# Mutating a nanobody against an SRPBCC family protein

The target is an SRPBCC family protein from Pseudomonadota.

Target sequence: MAKVKMSTPLPVPADQVWKLIGGFNALPDWHPAVQKSELADGGRVRRLQLLGGASLVERMESFDDNDHVYTYSIEKGALPVANYKSTVRVRQDEGKEGCVVEWSGDFVPAGVPENDAVATMQGIYQAGLDNLRKLFNV

Starting nanobody, numbered sequentially along the chain: QVQLQESGGGLVQPGGSLRLSCAASGSTFRILVLGWYRQAPGKQRELVAAIDQNGNTNYADSVKGRFTISRDNAKNTVYLQMNSLKPEDTAVYYCTAFDFAPFRQYWGQGTQVTVSS

Predicted structure:
Amino acid sequence: MAKVKMSTPLPVPADQVWKLIGGFNALPDWHPAVQKSELADGGRVRRLQLLGGASLVERMESFDDNDHVYTYSIEKGALPVANYKSTVRVRQDEGKEGCVVEWSGDFVPAGVPENDAVATMQGIYQAGLDNLRKLFNV
Amino acid sequence: QVQLQESGGGLVQPGGSLRLSCAASGSTFRILVLGWYRQAPGKQRELVAAIDQNGNTNYADSVKGRFTISRDNAKNTVYLQMNSLKPEDTAVYYCTAFDFAPFRQYWGQGTQVTVSS
Repeated sequence: MAKVKMSTPLPVPADQVWKLIGGFNALPDWHPAVQKSELADGGRVRRLQLLGGASLVERMESFDDNDHVYTYSIEKGALPVANYKSTVRVRQDEGKEGCVVEWSGDFVPAGVPENDAVATMQGIYQAGLDNLRKLFNV
Repeated sequence: QVQLQESGGGLVQPGGSLRLSCAASGSTFRILVLGWYRQAPGKQRELVAAIDQNGNTNYADSVKGRFTISRDNAKNTVYLQMNSLKPEDTAVYYCTAFDFAPFRQYWGQGTQVTVSS
């Protein structure tokens, strides 16, 4: 079982960041690898079209709008992982103006060595977090 | 570093067929998505077809039913079988590979396909 956990601080309130990233269908608005997202199954599934032309289908497992967190799994797609469970969270810095965006995943490597699966997920998370910093002028 | 080499382009009559090949070399075990884009004169480069390492495919609407993408992992090669070719399929076809670590897309040099009577 492999785990990746990455984060970035942003100098804005958590609520402001959550308005951008907290919607399950919002990935095209903030992640550079995602060109299109379409909801299915009553909003519990997102069908993604990725840069490079691949597809990815993900299922929301939990969503808490008040705590600024959701979890999801992969139903079908390009990534070299199995038993994938991931968390996107925005945490307010108590008593401060800023927040921390956290993105983590637990998985088993599939079809590749573990270090390649870990590097793949690190690349995906890093690209999203880097772009959030860019979008908030950091 | 991934390097991509296309072959199989050429001149063909309408209704004809061509098979494009793209051999990948270098550190290819991290390549999750292989695909083909094309660019006609005066137009933007567009997706034609993509295939992931699990065999899932995606096609542009304009080629569905006529083009088939496949990959041979033993040869590190992706193929595009193009049937029922039309003049509007005339373009430079580029092989592409997408790697998420580092976040990078690789391109071949392109191969010309011309469909003309």

All structures and binding effects here are computed by a model, not measured.

## Round 1: F100S

Q: In the binder's CDR3 loop, F100 rests against target L79, T120 and I124. What happens with F100S?

A: The variant scores far below the starting design, which remains the incumbent. The model cannot place it reliably. Small, polar serine probably fails to cover the nonpolar patch under the ring.

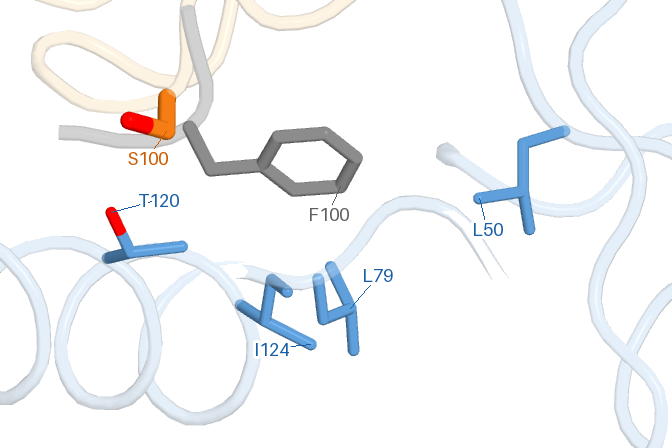
F100S near target L50, L79, T120 and I124, with the old side chain gray, the new one orange and target residues blue. In every panel, a dashed line is a polar contact in that particular model; the text follows the consensus of the predictions, so the two can differ.

## Round 2: F29P and F100G

Q: F29 in CDR1 touches target D116, and F100 covers the patch around target I124. How do F29P and F100G fare together?

A: They come out behind in the prediction and are dropped. P29 makes no lasting contact, while G100's backbone hydrogen-bonds to target T120 and binder Y37 bonds to the backbone of target G53. These bonds apparently cannot replace two rings.

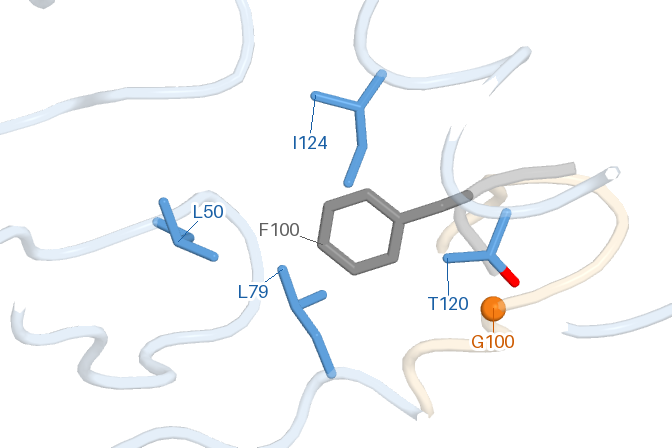
F100G with target L50, L79, T120 and I124.

## Round 3: Q53Y and F100Q

Q: Q53 in CDR2 grazes target A78, P80 and V112. What if Q53Y accompanies F100Q at the nonpolar patch?

A: The pair is predicted to bind more weakly, so the incumbent stays. Y53 only brushes target G111 and V112. Q100 keeps just T120, although binder F103 gains target G123. Lost nonpolar contact is a plausible cause.

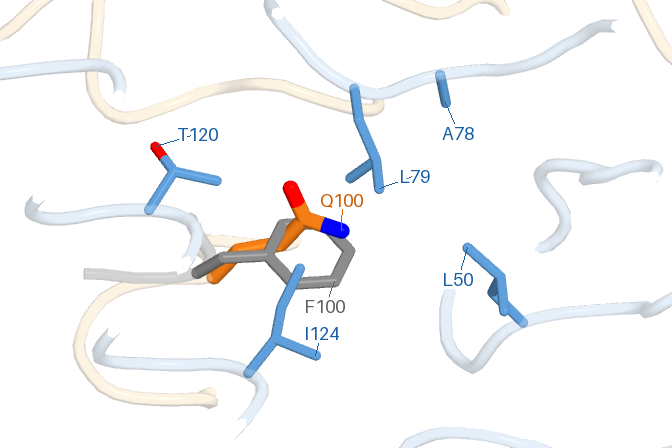
F100Q with target L79, T120 and I124.

## Round 4: N54Y and N56K

Q: In CDR2, N54 hydrogen-bonds to the backbone of target G77, and N56 skims target K76 and G77. What do N54Y and N56K do?

A: They score far below the incumbent, with no dependable bound structure. Tyrosine may disrupt the backbone bond, or lysine may repel target K76.

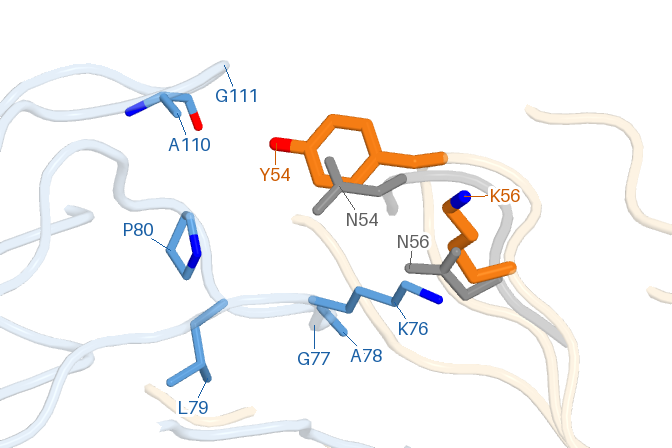
N54Y and N56K beside target K76, G77 and A78.

## Round 5: D52R and F98P

Q: D52 in CDR2 touches target A78 and bonds to its backbone, while F98 in CDR3 leans on target L51. What follows from D52R and F98P?

A: The pair is predicted to destabilize the complex greatly, and its placement is uncertain. Arginine reverses a charge and adds bulk, while proline removes an aromatic ring and constrains the loop. Either could be responsible.

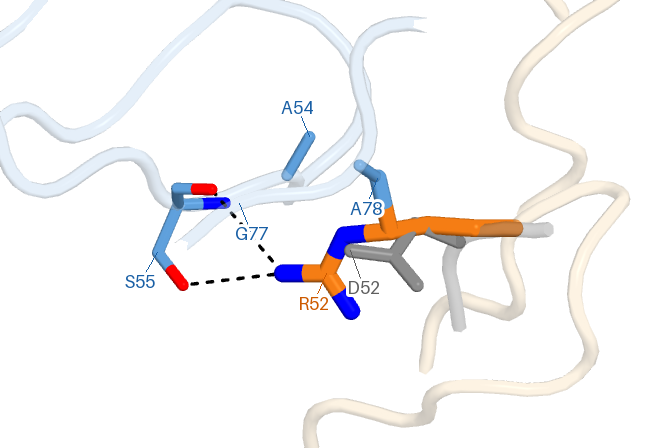
D52R near target A54, S55, G77 and A78.

## Round 6: F100L and F103Y

Q: CDR3 meets target L79, T120 and I124 through F100, and target P32, A33 and A127 through F103. How do F100L and F103Y compare?

A: They come out far behind in the prediction, with no clear binding geometry. Both mutations are chemically mild, but leucine's shape may fit poorly, or tyrosine's hydroxyl may be costly to bury.

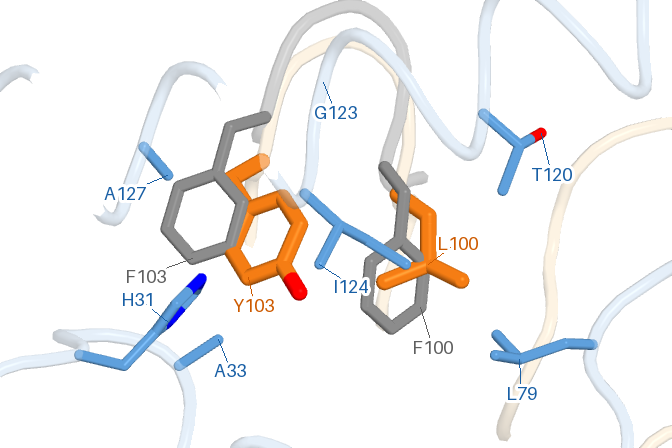
F100L and F103Y with target A33, L79, I124 and A127.

## Round 7: N58F and F100K

Q: N58 in CDR2 hydrogen-bonds to the backbone of target G53. What happens when N58F joins F100K at the nonpolar patch?

A: Predicted binding is much weaker, and no trustworthy arrangement emerges. Phenylalanine cannot make asparagine's bond, and lysine brings charge to a greasy surface, so both may contribute.

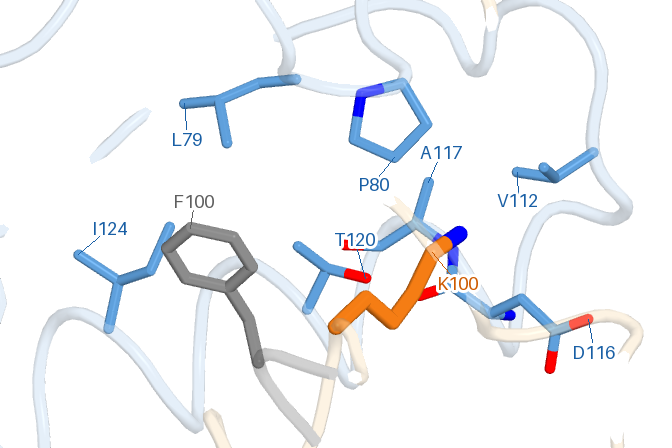
F100K laid onto the incumbent's pose, near target L79, D116, T120 and I124.

## Round 8: T28S and N54Q

Q: T28 in CDR1 has no stable partner, and N54 bonds to the backbone of target G77. What is the effect of T28S with N54Q?

A: The variant scores above the incumbent and replaces it. S28 hydrogen-bonds to target D116, and Q54 to the backbone of target L79 and V81. Glutamine's extra carbon probably provides the reach, though neither mutation can be credited alone.

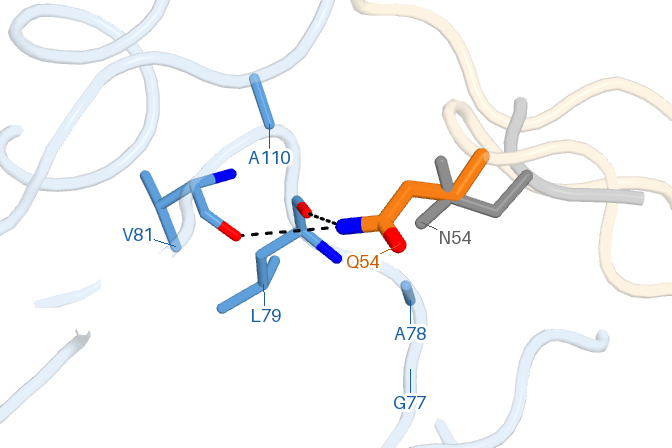
N54Q alongside target G77, L79 and V81.

## Round 9: D52N

Q: In the new incumbent, D52 sits against target A78 without the backbone bond. What does D52N change?

A: It scores far below the incumbent. N52 still touches A78, so the contacts do not explain the drop. Since the two side chains are similar in shape, the negative charge may matter.

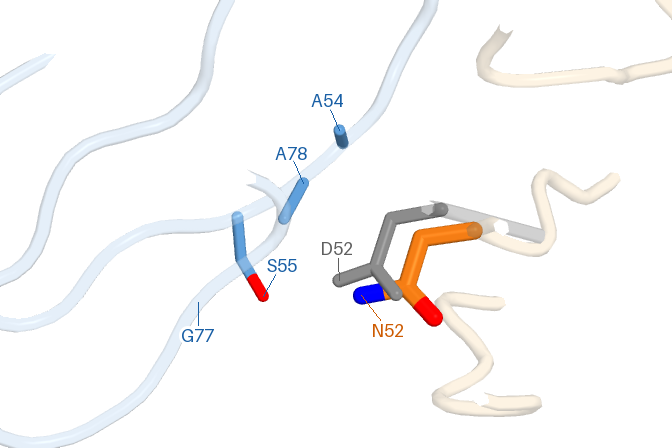
D52N near target A54, S55, G77 and A78.

## Round 10: I31V

Q: I31 in CDR1 lies against target V112 and D116. How does I31V, one carbon smaller, fare?

A: It comes out far ahead in the prediction and becomes the incumbent. V31 keeps both contacts, and binder Q53 gains a hydrogen bond to the backbone of target L79. The smaller side chain may let the neighboring loop settle closer.

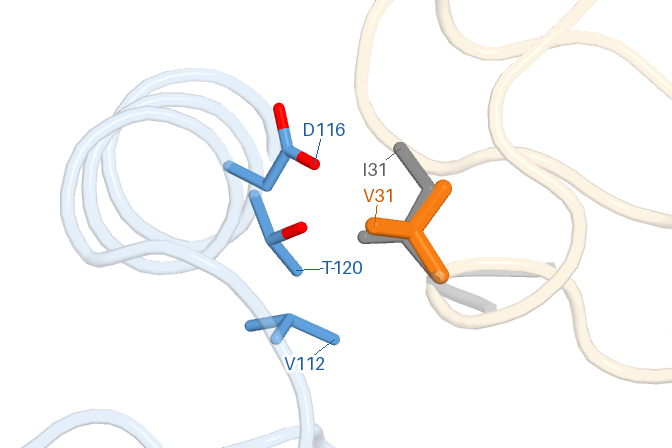
I31V with target V112, D116 and T120.

## Round 11: D52L

Q: Binder D52 now touches target A78 and again bonds to its backbone. What about D52L?

A: It is predicted to bind much more weakly. L52 retains the contact but not the bond. Binder Q54 gains target P80, but S28 and Q53 lose their hydrogen bonds and V31 loses target V112. This suggests aspartate helps position the wider interface.

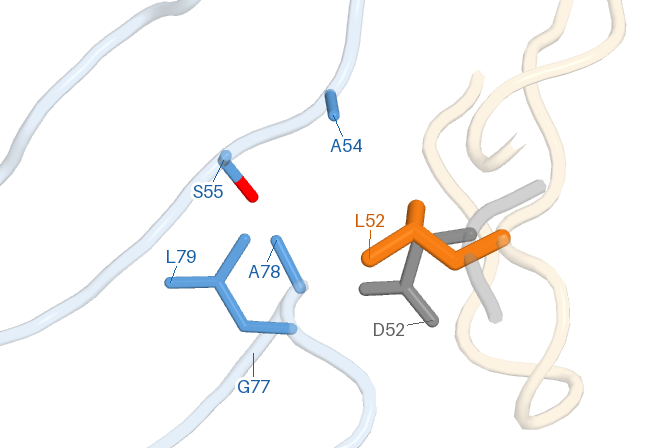
D52L beside target G77, A78 and L79.

## Round 12: N58F

Q: Binder N58 still bonds to the backbone of target G53. What does N58F do by itself?

A: The variant falls far behind in the prediction. F58 makes only glancing contact with G53, and binder V31 loses target V112. An exposed backbone likely suits a hydrogen-bonding amide better than a ring.

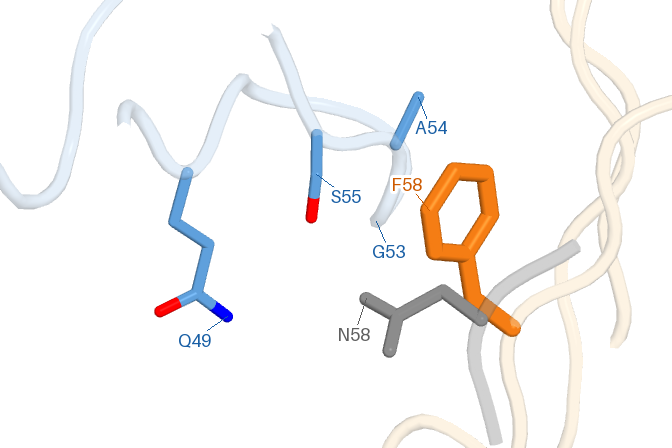
N58F near target G53, A54 and S55.

## Round 13: V31F

Q: Binder V31 contacts target V112 and D116. How does the larger side chain of V31F compare?

A: It scores far below valine. F31 keeps only V112, binder S28 loses its bond to D116, and binder Q53 lets go of target L79. Along with round 10, this suggests that space here is tight.

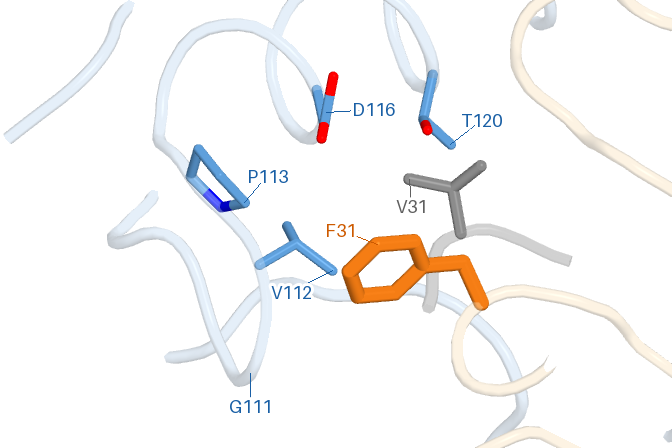
V31F with target V112, P113 and D116.

## Round 14: S28V and F100P

Q: Binder S28 bonds to target D116, and F100 covers target L79, T120 and I124. Where do S28V and F100P land?

A: They score about level with the incumbent, which stays. V28 has no stable contact, but P100 holds T120 and I124. Binder L32 picks up L79, and binder R30 forms a salt bridge with D116. Those gains may offset the losses, which include V31's contacts and Q53's hydrogen bond.

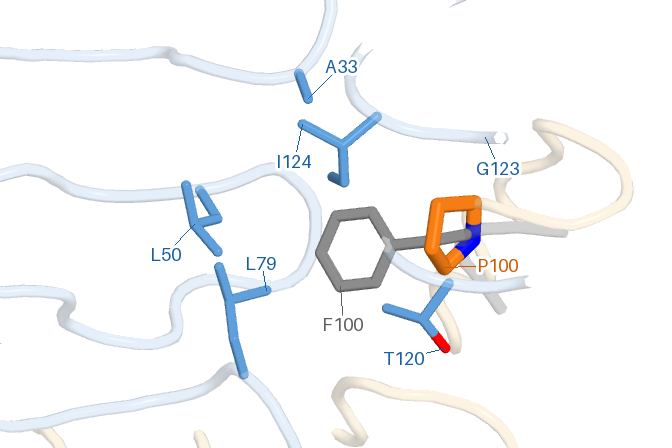
F100P with target L79, T120 and I124.

## Round 15: S28I and Q53F

Q: Binder S28 bonds to target D116, while Q53 touches target L79 and P80 and bonds to L79's backbone. What comes of S28I and Q53F?

A: They are predicted to destabilize the complex sharply. I28 finds no steady partner, and F53 shifts to target G111 and V112. Binder R30 gains a salt bridge to D116, but V31 loses its contacts and Q54 its bond to target V81. The ring may be crowding V31 out.

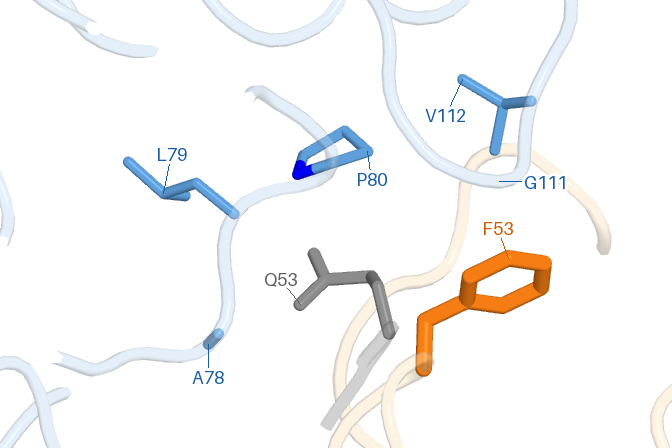
Q53F among target L79, P80, G111 and V112.

## Round 16: F100N

Q: Binder F100 still lies on target L79, T120 and I124. How does F100N fare in this incumbent?

A: It scores far below phenylalanine, and the model settles on no reliable complex. As with serine, a small polar group seems ill suited to this patch.

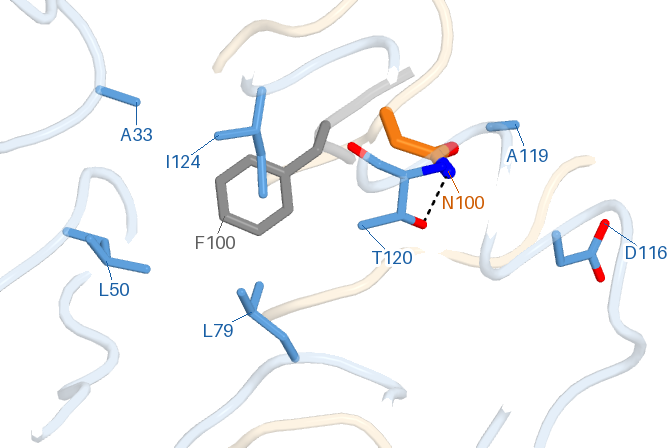
F100N near target L50, L79, T120 and I124.

## Round 17: Q53P and F103M

Q: Binder Q53 engages target L79 and P80, and F103 touches target P32, A33, L51 and A127. What do Q53P and F103M bring?

A: The pair is predicted to bind more tightly and is carried forward. P53 keeps only P80, and M103 keeps all its partners but L51. Binder F100 gains target L50, while positions 52 and 53 lose their bonds to the target backbone. Proline may stiffen CDR2, or flexible methionine may let CDR3 settle, but their effects cannot be separated.

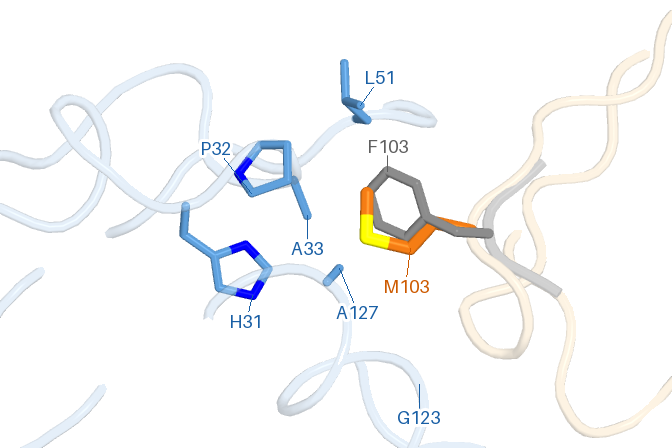
F103M with target P32, A33, L51 and A127.

## What this target wants

The best design carries T28S, I31V, Q53P, N54Q and F103M. It scores far above the start, with a confidently predicted interface.

Final sequence: QVQLQESGGGLVQPGGSLRLSCAASGSSFRVLVLGWYRQAPGKQRELVAAIDPQGNTNYADSVKGRFTISRDNAKNTVYLQMNSLKPEDTAVYYCTAFDFAPMRQYWGQGTQVTVSS

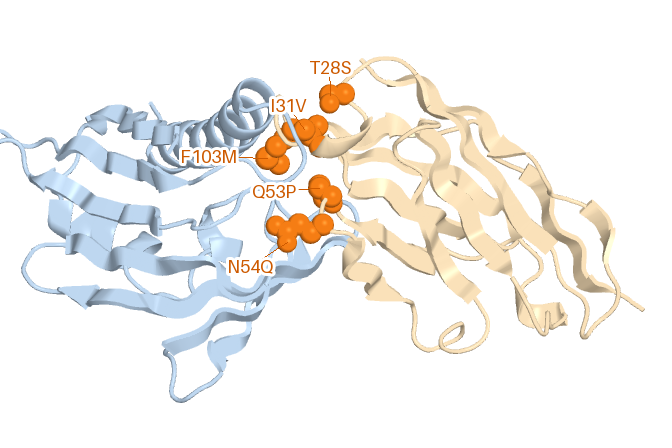
The final complex, with the target pale blue, the binder pale orange and the mutated side chains as orange spheres.

In CDR3, the predictions favor nonpolar side chains: F98 on target L51 and G52, F100 on target L50, L79, T120 and I124, and M103 on target P32, A33 and A127. Of the replacements at 100, only proline, paired with S28V, keeps pace.

In CDR2, they favor amides that bond to the target's backbone: Q54 to L79 and V81, N56 to G77, and N58 to G53. Aspartate is preferred at 52, beside target A78, for reasons the contacts leave open. In CDR1, compact valine at 31 suits target V112 and D116. Binder S28, P53, Q54 and M103 are each supported only as half of a pair.

The predictions argue against polar residues at 100, replacing D52, and aromatic rings at 31 or 58. Rings at 53 and 54 also look unfavorable, though they appear only alongside other mutations.